# Reading a nanobody interface, mutation by mutation

Our starting design is a nanobody modelled against an alpha/beta hydrolase family protein from Methylobacteriaceae, possibly just one domain of it.

Target: MRHELAGQRARLPPTLILHGASDRIVPISHAHAIERLLREQGTPYEIKIYEGQGHGLTGAAQFDAAARVARFLGQHLQQAPS

Starting nanobody: QVQLQESGGGLVQPGGSLRLSCAASGRTSSSDSMSWFRQAPGKEREFVAVAIRALNMTFYADSVQGRFTVSRDDAKNTVYLQMNSLKPEDTAVYYCAIFSLRHGIVTLAYWGQGTQVTVSS

Modelled complex:
């Protein structure tokens, strides 16, 4: 456990989390741990959990994920810090 | 750090074609994904296309669907934007961006300095 993460004061950048609810390679608890950290830091984030999907997203979930990536990049990652 | 260099912009007539390149150098990963944005004078930067490695798919803005195609050359660490059937409204500075999508997480991006595309008679 990395006890220093919450104490480092470094802010995570805006983050998009896309996760299949049935992912057996990376458990959904990993997604929620990242979400918790982002909330604690006050970092903007978006999360989408795909029911019935595993580690690789397929079908409609795959298209929805791509659309969310495109929107997220346009909203939050438009400007590089100087 | 990662450096991105766009190239291939220029002046072209309506109906013409251009191919933009975005070469990445420095510390990159084979899992990195790349996208294209554009900004016309007096307008906000808008999404054009994205090639998402983790999803093995490309996604396009409605305004360019069917006319633009993204492709990638992993050996050259370069992404291309083939632009066909160009219209005056495609006139803009085109920017590429590199980002990571690993385990469903998108967190970092680097931007190039842009390349000008002008579609005019």
């Amino acid at each position: 456990m990395r006890h220093e993460l919450a104490g480092q004061r470094a802010r995570l950048p805006p983050t998009l989390i896309l996760h299949g609810a049935s992912d057996r390679i990376v458990p959904i608890s990993h997604a929620h741990a990242i979400e918790r950290l982002l909330r604690e830091q006050g970092t903007p984030y978006e999360i989408k959990i795909y029911e019935g999907q595993g580690h690789g997203l397929t079908g409609a979930a795959q298209f929805d994920a791509a659309a969310r990536v495109a929107r997220f990049l346009g909203q939050h990652l438009q400007q590089a810090p100087s | 750090q990662v450096q991105l260099q766009e190239s291939g912009g220029g002046l072209v007539q309506p109906g013409g074609s251009l191919r933009l390149s975005c070469a990445a150098s420095g510390r990159t990963s084979s899992s990195d994904s790349m996208s294209w944005f554009r900004q016309a004078p007096g307008k906000e930067r808008e999404f054009v296309a994205v090639a998402i490695r983790a999803l093995n798919m490309t996604f396009y803005a409605d305004s360019v669907q069917g006319r633009f195609t993204v492709s990638r050359d992993d050996a050259k660490n370069t992404v291309y934007l083939q632009m066909n059937s160009l219209k005056p409204e495609d006139t803009a500075v085109y920017y590429c961006a590199i980002f990571s999508l690993r385990h469903g997480i998108v967190t970092l991006a680097y931007w190039g300095q842009g390349t000008q595309v002008t579609v005019s008679s």

Residues are numbered sequentially along each chain, without an antibody numbering scheme. Every structure and every change in binding we discuss comes from computation, not experiment.

The nanobody lies along the target's helical stretch from Q62 to Q78. Its CDR2 residues I52, L55, M57 and F59 gather around target A66, while framework F47, F37 and W111 follow the helix past A70, L73 and L77. In CDR3, F99 meets target V69 and L73. Further along that loop, G104 and V106 form backbone hydrogen bonds with target strand residues L18 and L16, and I105 rests against target I17 and I34.

We compare each variant with the reference, the best design so far, beginning with this one.

## 1. M57->S

We begin with M57->S in CDR2, and the predicted effect is neutral. Methionine lies against target Q62, F63 and A66, whereas serine only hydrogen bonds to Q62. Elsewhere, binder T107 and L108 pick up target P13 and P14. These gains may offset the lost packing, and we keep methionine.

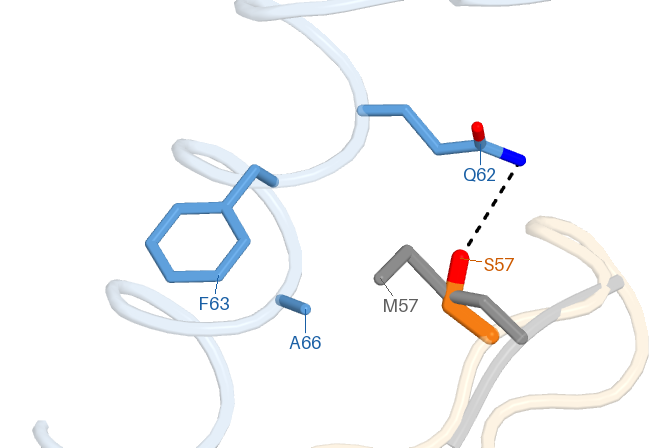
M57->S beside target Q62, F63 and A66, with the old side chain gray, the new one orange and target residues blue. These views use one predicted model apiece and draw its polar contacts as dashes; some don't hold up in repeat predictions, and the text doesn't count them.

## 2. F99->P

For F99->P in CDR3, the predicted effect is negative. Phenylalanine covers target V69 and L73, but with proline the complex has no reliable placement. Proline is shorter and restricts the backbone, so lost coverage or a distorted loop could be responsible.

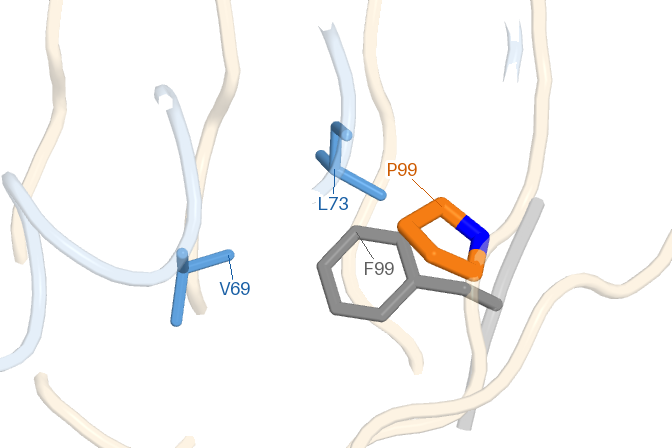
F99->P with target V69 and L73.

## 3. V106->D

V106->D, also in CDR3, has a negative predicted effect. Valine pairs its backbone with target L16 and nestles against L16 and F72. The aspartate variant's position is uncertain, but burying a charge among those hydrophobic side chains would plausibly be costly.

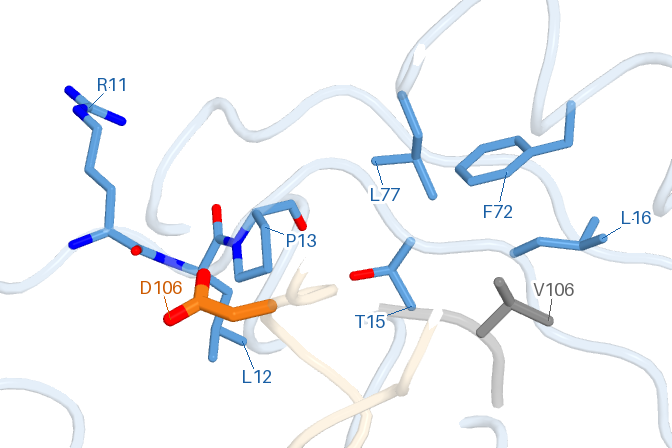
V106->D laid onto the reference pose, near target P13, T15, L16, F72 and L77.

## 4. I52->L

With I52->L in CDR2, the predicted effect is negligible. Both isomers contact target A66 and V69, so moving the side chain's branch seems to matter little in this background. Isoleucine stays.

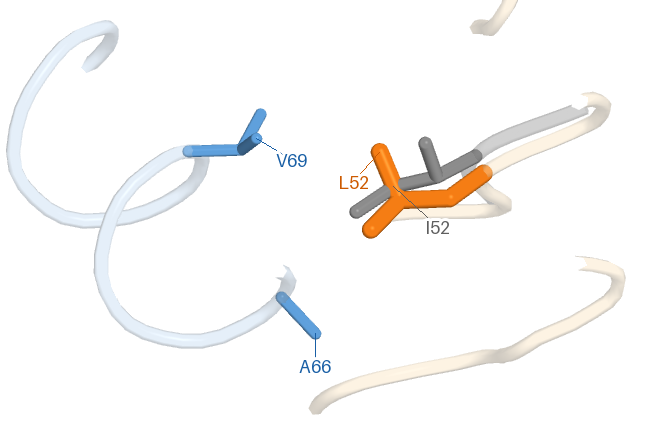
I52->L with target A66 and V69.

## 5. H103->L

H103->L in CDR3 also comes out neutral in the prediction. Histidine only grazes target L18, H19, V26 and H55, and leucine just brushes H19 and V26. Neither is firmly engaged, which may explain the indifference. We retain histidine.

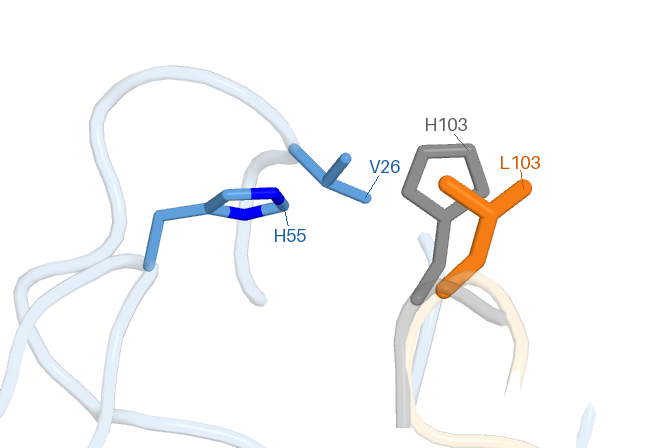
H103->L with target V26 and H55.

## 6. F99->Y

Now take F99->Y, whose predicted effect is negative. Phenylalanine's contacts with target V69 and L73 give way to a complex that cannot be placed with confidence. Tyrosine adds only a hydroxyl, so this hydrophobic site may lack room or a hydrogen-bond partner for it.

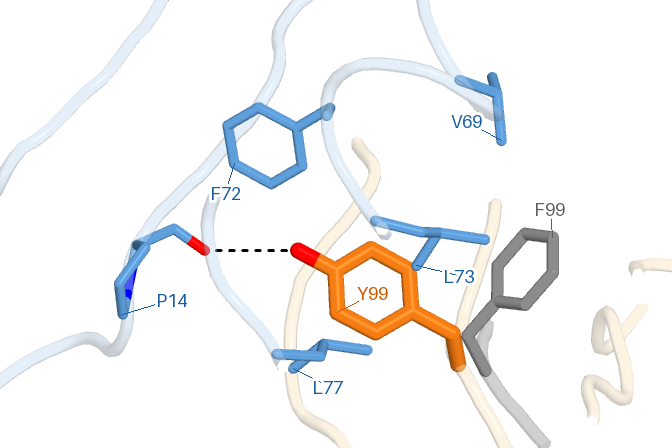
F99->Y amid target P14, V69, F72, L73 and L77.

## 7. G104->E

G104->E in CDR3 has essentially no predicted effect. The backbone hydrogen bond to target L18 survives. Glutamate adds packing against target L18 and L57 and a hydrogen bond to the G20 backbone, but also approaches the like charge of D23. Gain and repulsion may cancel, and glycine remains.

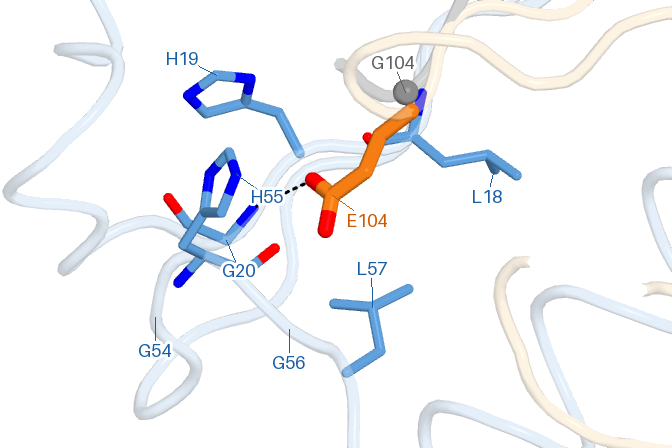
G104->E beside target L18, H19, G20, H55 and L57.

## 8. L101->R/G104->E

Combine L101->R/G104->E in CDR3, and the predicted effect is negative. In the reference, L101 has no consistent target partner and G104 bonds to target L18. The variant has no dependable pose. Since glutamate alone is tolerated, suspicion falls on arginine, by itself or in this pairing, perhaps because its charge suits the hydrophobic surroundings poorly.

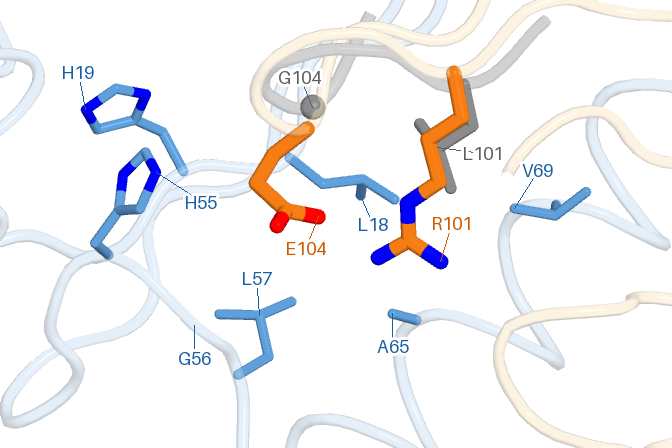
L101->R/G104->E near target L18, H55, L57, A65 and V69.

## 9. F59->Y

For F59->Y in CDR2, the predicted effect is positive. Both rings lie over target A66, A67 and A70, whose small side chains leave a flat helix surface suited to an aromatic. The unchanged contacts do not explain the gain. Y59 enters the reference.

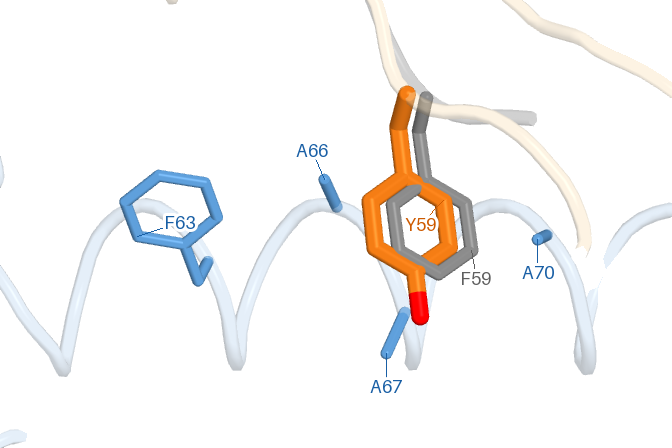
F59->Y over target F63, A66, A67 and A70.

## 10. L101->W

L101->W gives a positive predicted effect. Where leucine makes no lasting contact, tryptophan reaches target L18 on the strand and V69 on the helix. Its broad ring probably buries hydrophobic surface between them, a job for which charged arginine is less suited. We carry W101 forward.

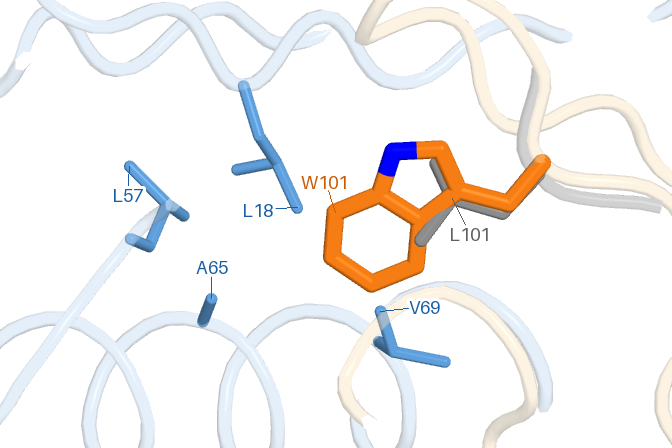
W101 replacing leucine near target L18, L57, A65 and V69.

## 11. Y110->L

At the end of CDR3 comes Y110->L, with a positive predicted effect. Tyrosine touches target A80 and P81, while leucine has no regular partner. Meanwhile, binder H103 settles against target V26, and W111 loses target Q79. The loop may be seating itself differently, though the contacts give no clear cause. L110 joins the reference.

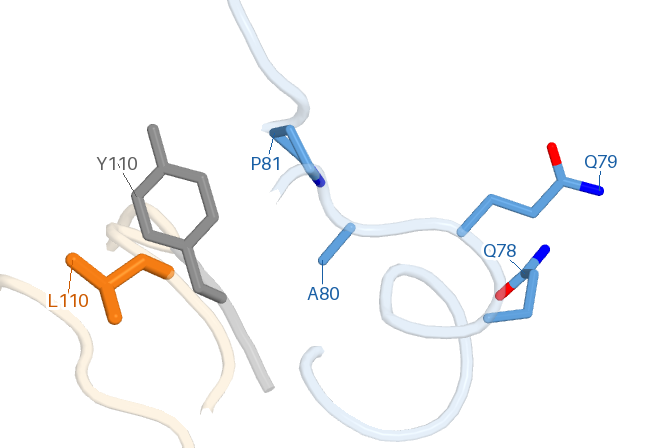
Y110->L beside target Q78, Q79, A80 and P81.

## 12. I52->L

We return to I52->L, and against this reference the predicted effect is negative. Isoleucine now contacts only target A66, while leucine reaches both A66 and V69, so the added contact brings no benefit. One possibility is that leucine competes with the new W101, which also touches V69. A mutation's effect can depend on its background, and we keep I52.

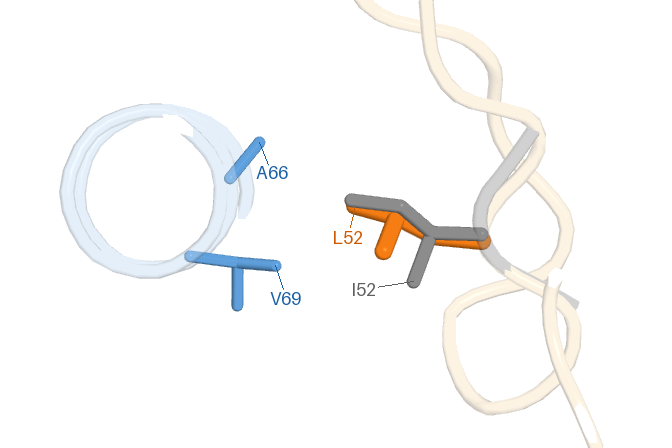
I52->L next to target A66 and V69.

## 13. S35->K/L108->I

The predicted effect of S35->K/L108->I, in CDR1 and CDR3, is strongly negative. In the reference, S35 skims target L73 and L108 leans on target L77. The variant yields no trustworthy arrangement. A long, charged lysine could intrude on the hydrophobic interface, or isoleucine's branching could disturb the loop, but we cannot separate the two.

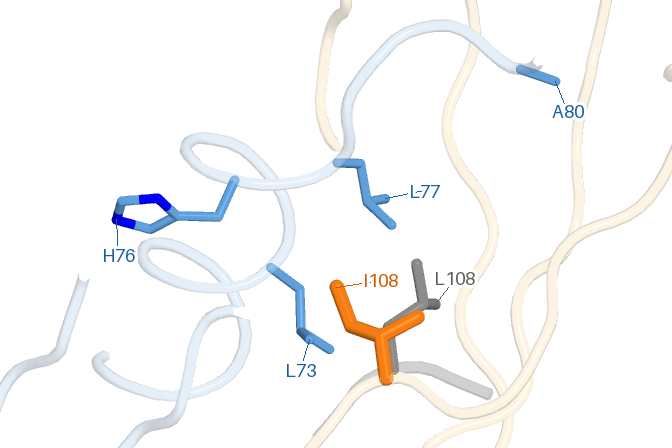
The L108->I mutation near target L73, H76, L77 and A80.

## 14. L108->P/A109->L

With L108->P/A109->L in CDR3, the predicted effect is positive. Proline keeps leucine's contact with target L77 and adds F72. Position 109 now makes no persistent target contact as either alanine or leucine. Proline might fit the surface while steadying the loop, but neither mutation is tested alone, so the credit belongs to the pair. Both enter the reference.

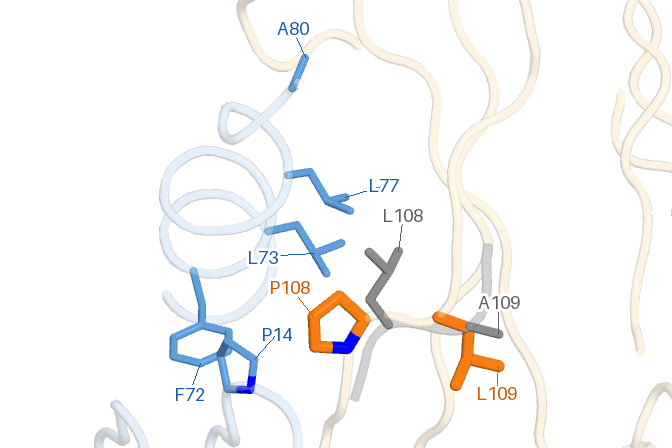
L108->P/A109->L with target P14, F72, L73, L77 and A80.

## 15. Y59->F/A97->P

Y59->F/A97->P, in CDR2 and CDR3, produces a negative predicted effect. Position 59 still covers target A66, A67 and A70, and position 97 still meets L77, so the contacts offer no explanation. Undoing the earlier tyrosine gain plausibly contributes, and proline could strain the base of CDR3. Neither mutation is kept.

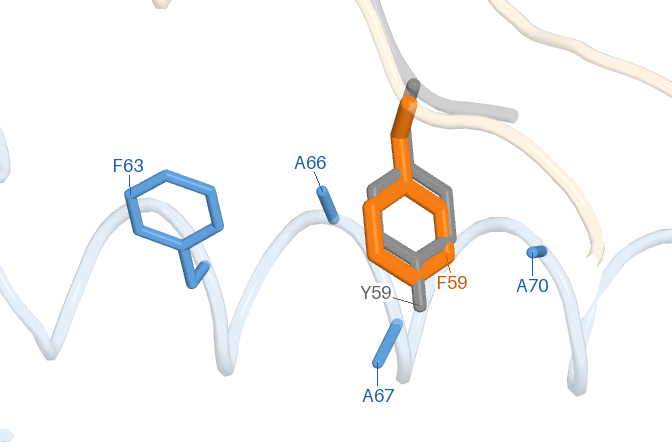
The Y59->F mutation over target F63, A66, A67 and A70.

## 16. I52->V

Shorten the side chain with I52->V, and the predicted effect is negative. Isoleucine sits against target A66, which valine hardly reaches. Together with the leucine result, this suggests that both length and shape matter in the current background.

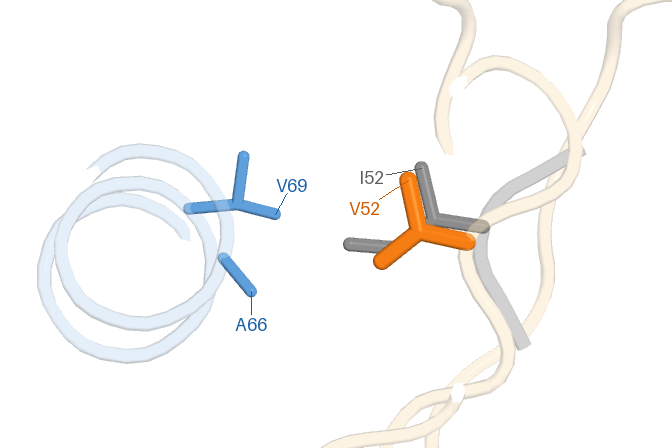
I52->V facing target A66 and V69.

## 17. M57->I

For M57->I, the predicted effect is neutral. Isoleucine retains target Q62 but gives up methionine's contacts with F63 and A66. As with serine, losing them seems to cost little, and methionine stays.

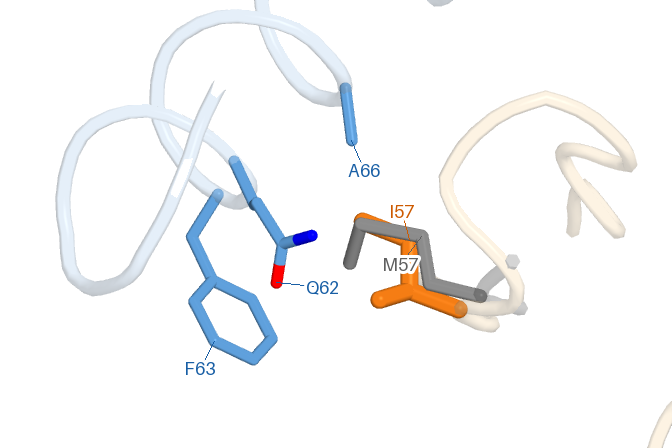
M57->I beside target Q62, F63 and A66.

## 18. F99->I

F99->I has a strongly negative predicted effect. Isoleucine keeps target L73 but loses V69. Binder F47 and V50 gain contact with L73, and I52 with V69, while binder F37, L55 and T107 lose target G74, L57 and P13, respectively. The interface seems to shift around the missing ring without making up for it, so F99 stays.

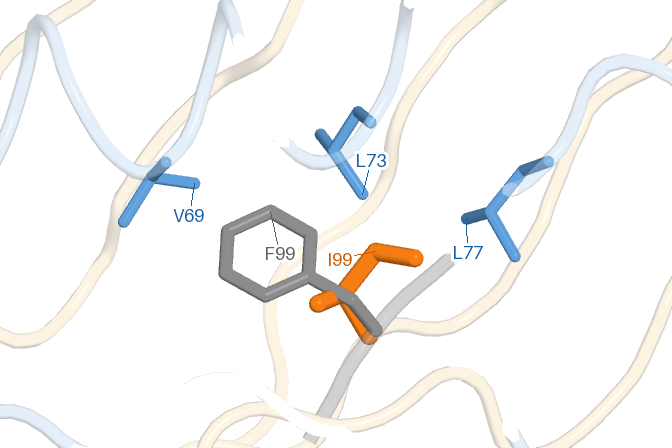
F99->I with target V69, L73 and L77.

## What this target wants

Our best design carries F59->Y/L101->W/L108->P/A109->L/Y110->L. Its modelled interface is confident, and its predicted binding is far better than the starting design's.

Final nanobody: QVQLQESGGGLVQPGGSLRLSCAASGRTSSSDSMSWFRQAPGKEREFVAVAIRALNMTYYADSVQGRFTVSRDDAKNTVYLQMNSLKPEDTAVYYCAIFSWRHGIVTPLLWGQGTQVTVSS

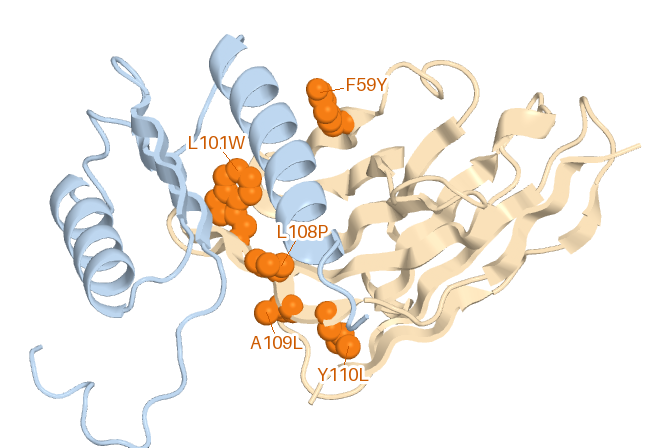
The whole final complex, with the target pale blue, the binder pale orange and side chains that differ from the start as orange spheres.

The predictions favor hydrophobic coverage of the target helix, combined with backbone pairing along its strand. On the binder, they favor phenylalanine at 99 against target V69 and L73, tryptophan at 101 between L18 and V69, tyrosine at 59 over the alanine patch, and isoleucine at 52 against A66. Binder G104 and V106 supply the strand hydrogen bonds, with a nonpolar side chain preferred at 106. P108 and L109 are favored as a pair, along with leucine at 110. Framework F37, F47 and W111 remain in contact with the helix, though their importance is untested.

Positions 57, 103 and 104 tolerate the single mutations tried, without gaining from them. The predictions argue against proline, tyrosine or isoleucine at 99, aspartate at 106, and valine or leucine at 52 in the improved background. They also disfavor the combinations containing K35, R101 or P97. Above all, they favor side chains whose shape fits this largely hydrophobic surface, with charge kept away from its center.